The target is a STAS/SEC14 domain-containing protein from Rhodospirillales.

Target sequence: MIELLPETKGNLIAVKMSGTVTEADMDMYFGRVEEIFLQERIEHLLLDWSELDGWAPGARTVGTWFGMHHRALMGRVAVLADNIWEDETVRITDIFQSATVRRFTPAEREKAMAWIREG

Starting minibinder sequence: VKKEKLLKLLKDFDPELGKEVEEILKKNGFDNESELEELIENVKFLIELAKKTGSMSEEEKEDISKGIVFAVRRLIRRNQ

A model of the two together, with the target as the first chain:
């Protein structure tokens, strides 16, 4: 499942990914986020993976495809995740090329938000 | 010309992926040159990124192939 978080405001998109993320989840996410990108200059991203179990086949590439369309993102990308997701966090760094990516533990949500606001 | 370029790129990566995308494009009569050029550039970047991020397992190849098919189908839906 993918859901937009209430922290989504201004130049920040905050999203939570939970359970097994599917292609259909990514399609719905694309629809919602593309409208925001038309209205706002998005610079920051919060990815909440605290309840993420994994990716259905194809879903990771669909997510990469989305990130490629928004490579102008120049700000900060915070990933709330256990260390088991460390390799996926590195992949996020490779996708966004110009953004600064940092992983935080799920308990460090407020630290992650403060770090984003400094950028 | 752009469609042939795209299909060659996909077939070089995975012949079955190339065949599947070819069928999708034919069934839907899709030949928008600017959209095809964007697809080519995005597919090139996606393949290059996958090679950079480590060894490509069969599971990763399946993920990439399914994700590209999904992206092509999404593009067609947006143009209908």
């Amino acid at each position: 499942m993918i859901e937009l978080l209430p922290e989504t405001k201004g130049n920040l998109i905050a999203v939570k990914m939970s359970g097994t993320v599917t292609e259909a989840d990514m399609d719905m996410y694309f629809g919602r986020v593309e409208e925001i990108f038309l209205q706002e200059r998005i610079e920051h991203l919060l990815l909440d993976w605290s309840e993420l179990d994994g990716w259905a086949p194809g879903a990771r590439t669909v997510g990469t495809w989305f990130g490629m369309h928004h490579r102008a993102l120049m700000g900060r990308v915070a990933v709330l995740a256990d260390n088991i997701w460390e390799d996926e966090t590195v992949r996020i760094t490779d996708i966004f090329q110009s953004a600064t990516v940092r992983r935080f533990t799920p308990a460090e949500r407020e630290k992650a938000m403060a770090w984003i606001r400094e950028g | 010309v752009k469609k042939e370029k795209l299909l060659k790129l996909l077939k070089d990566f995975d012949p079955e992926l190339g065949k599947e995308v070819e069928e999708i494009l034919k069934k839907n009569g899709f030949d928008n040159e600017s959209e095809l050029e964007e697809l080519i550039e995005n597919v090139k970047f996606l393949i290059e990124l996958a090679k950079k991020t480590g060894s490509m397992s069969e599971e990763e190849k399946e993920d990439i192939s399914k994700g590209i098919v999904f992206a092509v189908r999404r593009l067609i839906r947006r143009n209908q």

All structures and binding changes here are computed by a model, not measured.

## Mutant 1

The binder's Ala71 rests against the target's Trp65. What does changing Ala71 to Met do?

Result: Predicted binding is improved, and this becomes the running best. Met71 keeps the contact with Trp65 and also reaches the target's Val62. The longer, flexible side chain probably fills hydrophobic space that alanine leaves empty.

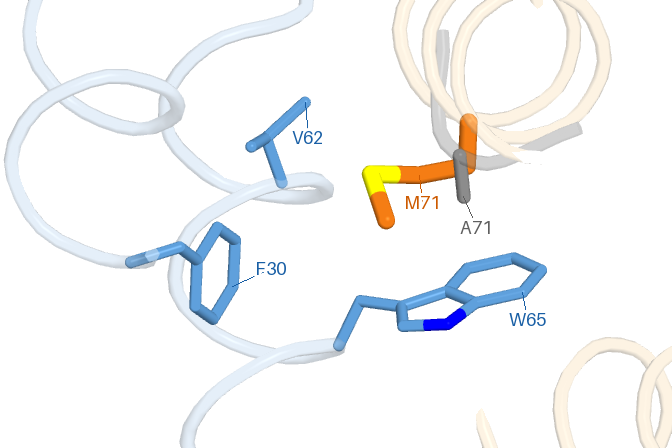
Ala71 to Met near Phe30, Val62 and Trp65, with the old side chain gray, the new one orange and target residues blue. Only one of the repeated predictions is pictured each time, with dashes for its possible hydrogen bonds; a bond that most other predictions lack is treated as absent in the text.

## Mutant 2

Lys66 lies against the target's Pro57, and Phe70 against its Glu23, Asp27 and Val62. How does the binder fare with Lys66 to Tyr and Phe70 to Tyr?

Result: Predicted binding is sharply reduced, and the model finds no reliable placement for the binder. A ring at 66 or an added hydroxyl at 70 may crowd the interface.

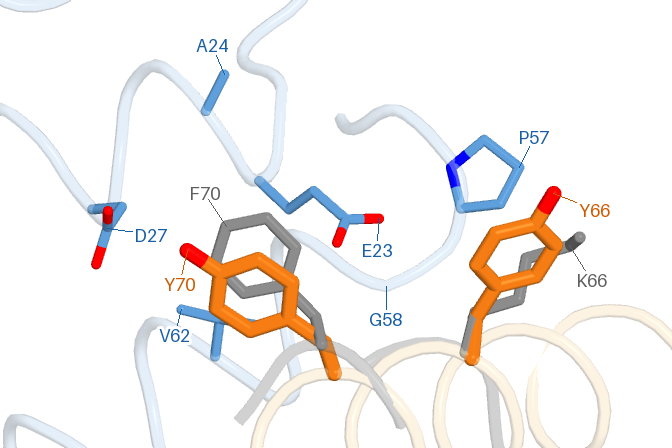
Lys66 to Tyr and Phe70 to Tyr near the target's Glu23, Asp27, Pro57 and Val62.

## Mutant 3

Val1 has no lasting target contact, Lys66 touches the target's Pro57, and Arg74 forms a salt bridge with its Asp27. What follows from Val1 to Gly, Lys66 to Ser and Arg74 to Tyr?

Result: The combination is expected to reduce affinity. Tyr74 trades the salt bridge for packing against the target's Phe30, while Ser66 only grazes the surface. Losing lysine's long chain beside Pro57 may be the cost, though no change is isolated.

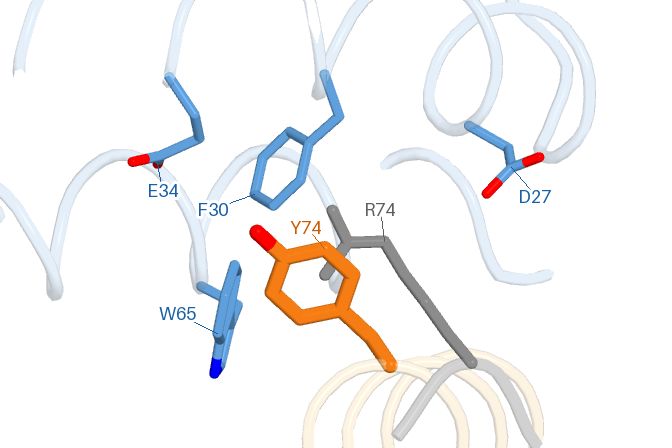
Arg74 to Tyr near the target's Asp27, Phe30, Glu34 and Trp65.

## Mutant 4

Leu46 nestles against the target's Thr61, Thr64 and Trp65. Does Leu46 to Ile matter?

Result: Predicted binding is essentially unchanged, so Leu46 stays. Ile46 still meets Thr61 and Trp65, and the binder's Phe45 takes over the contact with Thr64. Similar size and hydrophobicity probably make the swap neutral.

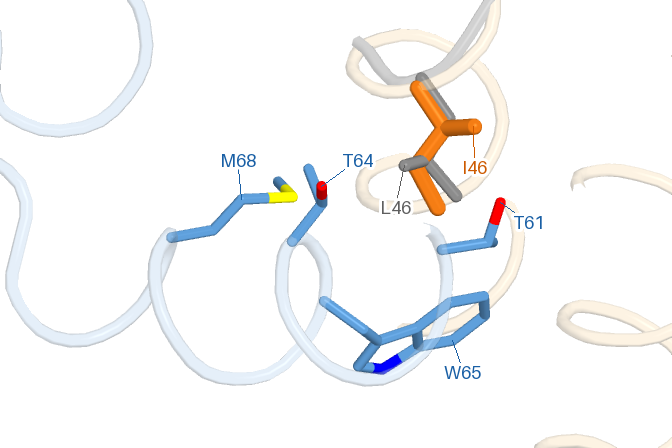
Leu46 to Ile near the target's Thr61, Thr64, Trp65 and Met68.

## Mutant 5

Thr53 makes no consistent contact with the target. What is the effect of Thr53 to Glu?

Result: The change is predicted to be harmless but no real gain, and is not kept. Glu53 forms salt bridges with the target's Arg60 and Arg91. Their attraction may be offset by the cost of stripping water from charged groups.

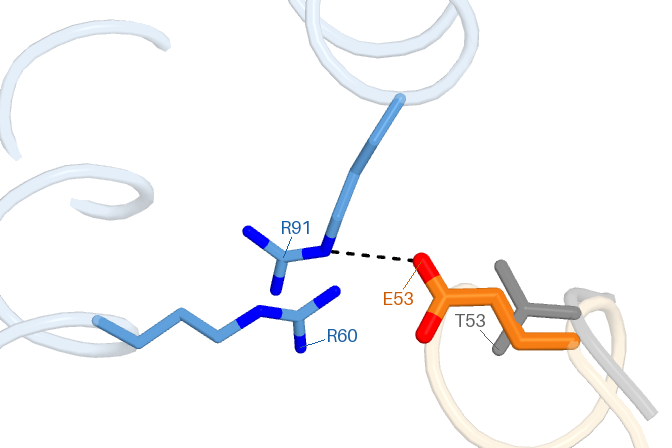
Thr53 to Glu near the target's Arg60 and Arg91.

## Mutant 6

Asn42 touches the target's Trp65 and Met68, Leu49 touches its Asp94, and Asp63 hydrogen-bonds to its Gly58 and Thr61. What about Asn42 to Met, Leu49 to Phe and Asp63 to Glu?

Result: Predicted binding is reduced. Yet on the target, Met42 adds contact with His69, Phe49 reaches Arg91 and Ile95, and Glu63 bonds to the backbone of Gly58, Arg60 and Thr61. These contacts do not explain the loss, although the larger side chains may fit with strain.

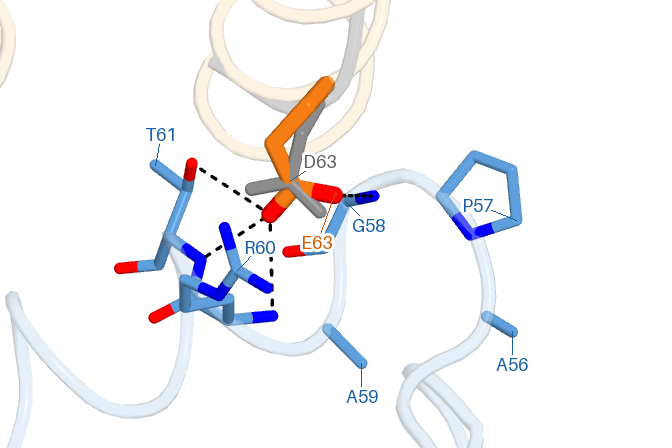
Asp63 to Glu beside target residues Ala56 through Thr61.

## Mutant 7

Lys2 and Thr53 have no stable target contacts, while Arg74 pairs with the target's Asp27. How do Lys2 to Ala, Thr53 to Glu and Arg74 to Tyr perform together?

Result: This mutant is expected to enhance affinity and becomes the running best. Glu53 pairs with the target's Arg60 and Arg91, and Tyr74 lies against its Phe30 and Trp65. The binder's Leu75 also meets Trp65, while Leu39 and Leu46 leave it. Since Glu53 alone was neutral and Ala2 stays off the interface, aromatic packing by Tyr74 is a plausible, unproven contributor.

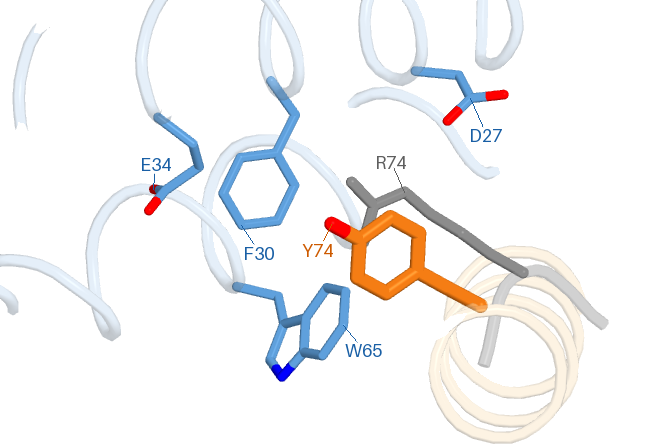
Arg74 to Tyr beside the target's Asp27, Phe30, Glu34 and Trp65.

## Mutant 8

Phe45 touches the target's Met68, Leu46 its Thr61, Thr64 and Met68, and Glu53 its Arg60 and Arg91. What happens with Phe45 to Pro, Leu46 to Met and Glu53 to Arg?

Result: The set is predicted to be very harmful, leaving no trustworthy bound structure. Proline could break the binder's third helix, and Arg53 could repel the target's arginines.

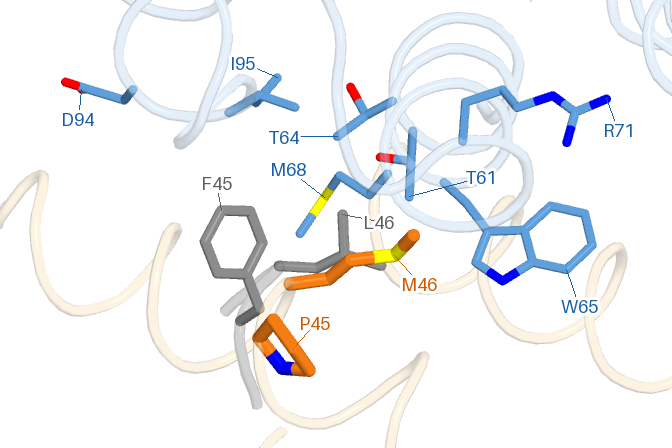
Phe45 to Pro and Leu46 to Met near the target's Thr61, Thr64, Trp65 and Met68.

## Mutant 9

Lys52 pairs with the target's Asp94, Glu53 with its Arg60 and Arg91, and Asp63 bonds to its Gly58 and Thr61. What do Lys52 to Arg, Glu53 to Leu and Asp63 to Pro bring?

Result: Predicted binding is greatly reduced, with no dependable pose. Pro63 is a likely cause, since it lacks both aspartate's carboxylate and a backbone NH and can distort a helix. Leu53 also forfeits charge pairing.

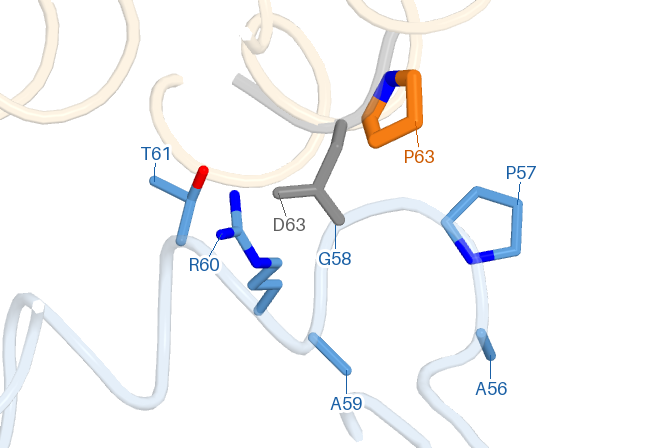
Asp63 to Pro, overlaid on the earlier design's pose, beside target residues Ala56 through Thr61.

## Mutant 10

Leu49 rests on the target's Arg91, Ile64 brushes its Thr61, and Tyr74 lies against its Phe30 and Trp65. How would Leu49 to Lys, Ile64 to Val and Tyr74 to Arg fare?

Result: They are expected to reduce affinity steeply. Lys49 pairs with the target's Asp94 and Arg74 with its Asp27 and Glu34, but the binder's Glu53 loses its salt bridges and Leu75 leaves Trp65. The new charge pairs apparently cannot replace what is lost.

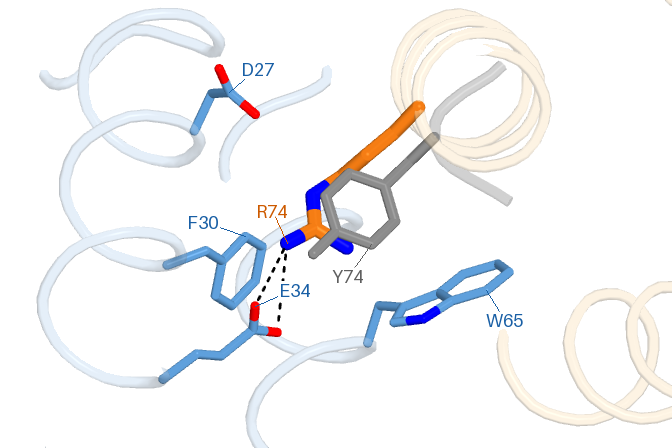
Tyr74 to Arg near the target's Asp27, Phe30, Glu34 and Trp65.

## Mutant 11

Asp63 bonds to the target's Gly58 and Thr61, Ile68 skims its Thr61, and Leu75 touches its Trp65. What comes of Asp63 to Asn, Ile68 to Val and Leu75 to Ala?

Result: Predicted binding falls sharply, and the binder cannot be placed with confidence. Neutral asparagine may accept hydrogen bonds less well than aspartate, and the smaller residues may loosen hydrophobic packing.

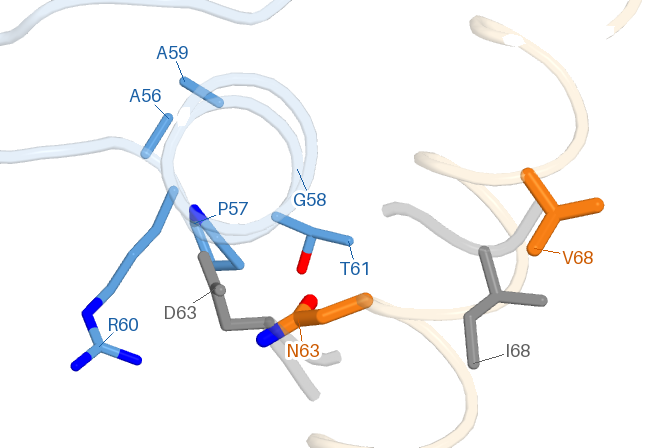
Asp63 to Asn and Ile68 to Val beside target residues Ala56 through Thr61.

## Mutant 12

Leu46 touches the target's Thr61, Thr64 and Met68, while Glu62 only grazes its Pro57. What is the effect of Leu46 to Ile with Glu62 to Ile?

Result: The pair is predicted to be helpful and joins the running best. Ile46 keeps only Thr61, and Ile62 has no persistent contact, so the contacts do not account for the gain. Ile46 alone was neutral earlier, which tentatively points to position 62 or the combination.

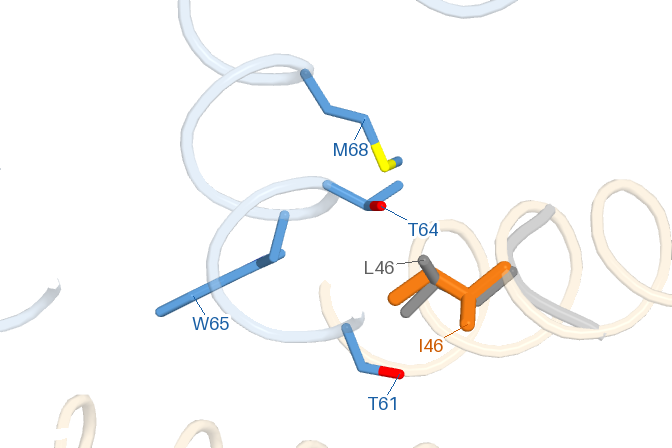
Leu46 to Ile beside the target's Thr61, Thr64, Trp65 and Met68.

## Mutant 13

Asn42 sits against the target's Trp65 and Met68, and Phe70 against its Glu23, Asp27 and Val62. What do Asn42 to Arg and Phe70 to Val do?

Result: Predicted binding is strongly reduced. Arg42 keeps the same partners, but Val70 no longer reaches Asp27, and the binder's Leu75 loses the target's Trp65. Valine probably covers too little of the surface that the ring occupied, though Arg42 may contribute.

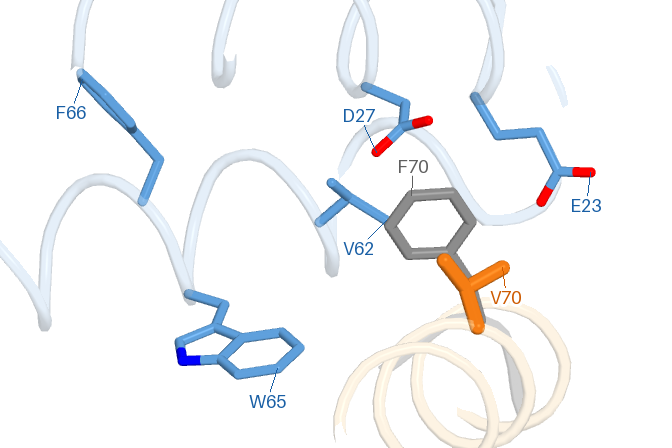
Phe70 to Val near the target's Glu23, Asp27, Val62, Trp65 and Phe66.

## Mutant 14

Lys52 pairs with the target's Asp94, and Gly67 lightly touches its Glu23, Gly58, Thr61 and Val62. What about Lys52 to Asn and Gly67 to Ala?

Result: These changes are predicted to be very harmful, and no convincing complex emerges. Asn52 cannot form the salt bridge, and even a methyl group at 67 may push the binder's helix off the target.

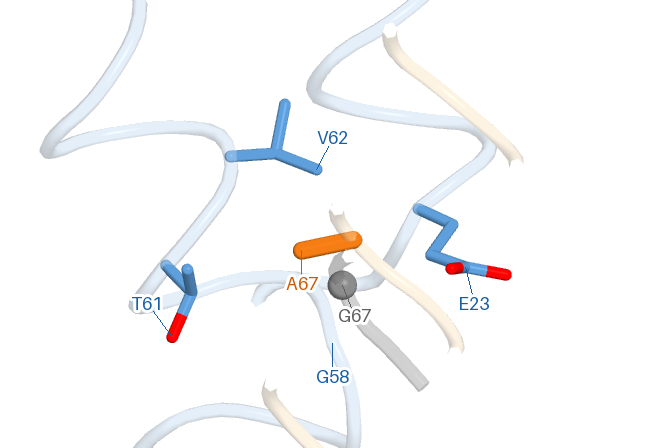
Gly67 to Ala near the target's Glu23, Gly58, Thr61 and Val62.

## Mutant 15

Glu53 pairs with the target's Arg60 and Arg91, Ile62 has no regular partner, and Tyr74 touches the target's Phe30 and Trp65. What if Glu53 to Thr, Ile62 to Glu and Tyr74 to Arg restore the starting residues?

Result: The reversal is expected to reduce affinity. Arg74 pairs with the target's Asp27 and Glu34 and still touches Phe30, but neither it nor Leu75 meets Trp65. Thr53 and Glu62 make only glancing contacts. Weaker packing around Trp65 by this helix may explain part of the loss.

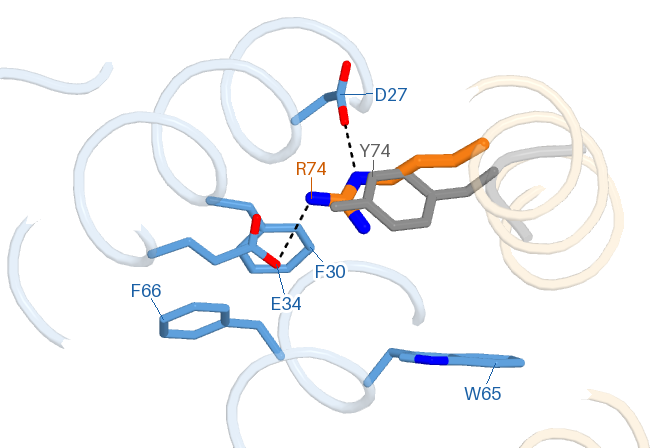
Tyr74 to Arg near the target's Asp27, Phe30, Glu34, Trp65 and Phe66.

## Mutant 16

Val1 and Arg73 make no sustained target contacts, and Asn42 touches the target's Trp65 and Met68. What follows from Val1 to Gly, Asn42 to Ser and Arg73 to Lys?

Result: Predicted binding is improved, making this the running best. Ser42 touches only Met68, while Gly1 and Lys73 stay off the interface. A smaller residue at 42 might ease crowding near Trp65, but the contacts offer no clear explanation.

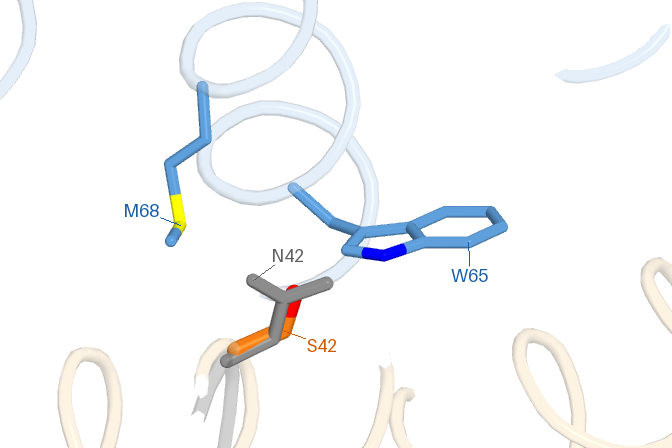
Asn42 to Ser near the target's Trp65 and Met68.

## Mutant 17

Phe45 lies against the target's Met68 and Arg71, Lys52 pairs with its Asp94, and Glu60 with its Arg60. How do Phe45 to Asn, Lys52 to Tyr and Glu60 to Asp fare?

Result: The mutant is predicted to be harmful. Asp60 keeps its salt bridge, but Asn45 loses Arg71 and Tyr52 finds no steady partner. The binder's Leu49 and Glu53 also lose contacts, suggesting that this stretch of helix is less firmly held.

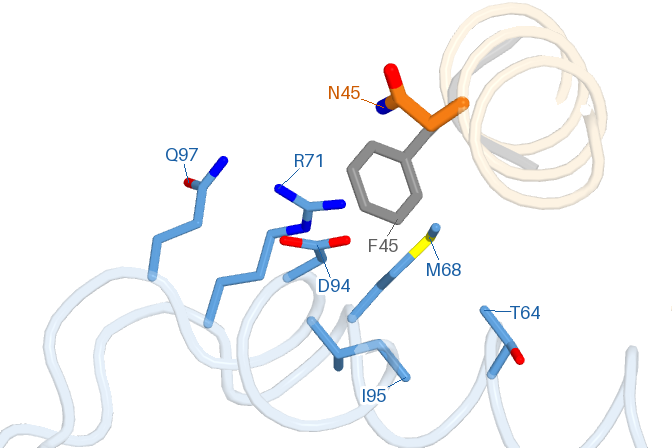
Phe45 to Asn near the target's Thr64, Met68, Arg71, Asp94 and Ile95.

## Mutant 18

Gly67 makes faint contact with the target's Glu23, Gly58, Thr61 and Val62. What does Gly67 to Gln do by itself?

Result: It is expected to reduce affinity drastically, and no credible bound arrangement remains. The helix probably passes too close to the target to leave room for a side chain, which also fits the mutant carrying Ala67.

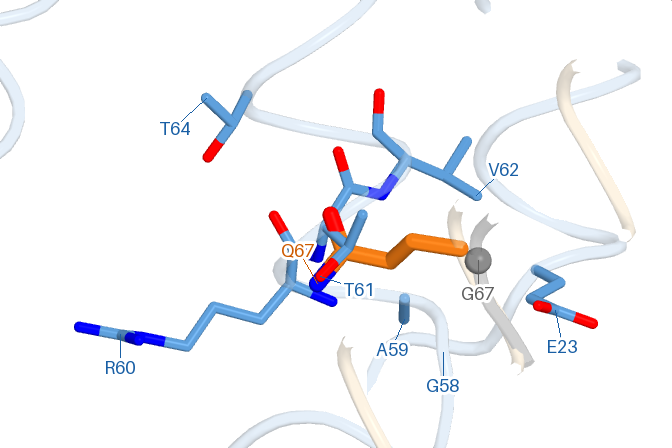
Gly67 to Gln, overlaid on the earlier design's pose, near the target's Glu23, Gly58, Thr61 and Val62.

## What the predictions favor

The best design overall is mutant 16, with predicted binding much improved over the start and a confidently modelled interface. It carries Gly1, Ala2, Ser42, Ile46, Glu53, Ile62, Met71, Lys73 and Tyr74.

Final sequence: GAKEKLLKLLKDFDPELGKEVEEILKKNGFDNESELEELIESVKFIIELAKKEGSMSEEEKIDISKGIVFMVKYLIRRNQ

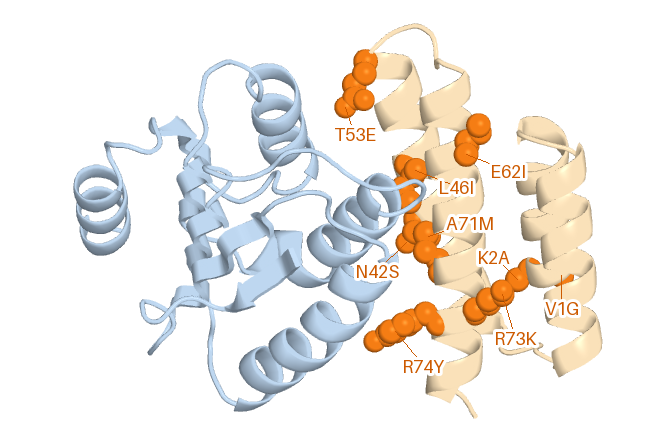
The whole final complex, target pale blue and binder pale orange, with side chains that differ from the start as orange spheres.

The binder's third and fourth helices carry the interface. On the fourth, the predictions favor hydrophobic and aromatic side chains: Met71, Tyr74 and Leu75 around the target's Trp65 and Phe30, and Phe70 over its Val62 and Phe66. They also favor glycine at 67, Lys66 against the target's Pro57, and Asp63 bonded to its Gly58 and Thr61. Only positions 67 and 71 among these were changed alone.

On the third helix, the favored pattern is a small Ser42 and an aromatic Phe45 beside the target's Met68, leucine or isoleucine at 46, and Leu49. Complementary charges complete the interface: Lys52 faces the target's Asp94, Glu53 and Glu60 its arginines, and Arg77 its Asp27.

The predictions argue against a side chain at 67 and, less directly, against proline in these helices, replacing Asp63 or Phe70, and trading hydrophobic packing at 49 or 74 for charge. An added salt bridge does not by itself promise better predicted binding.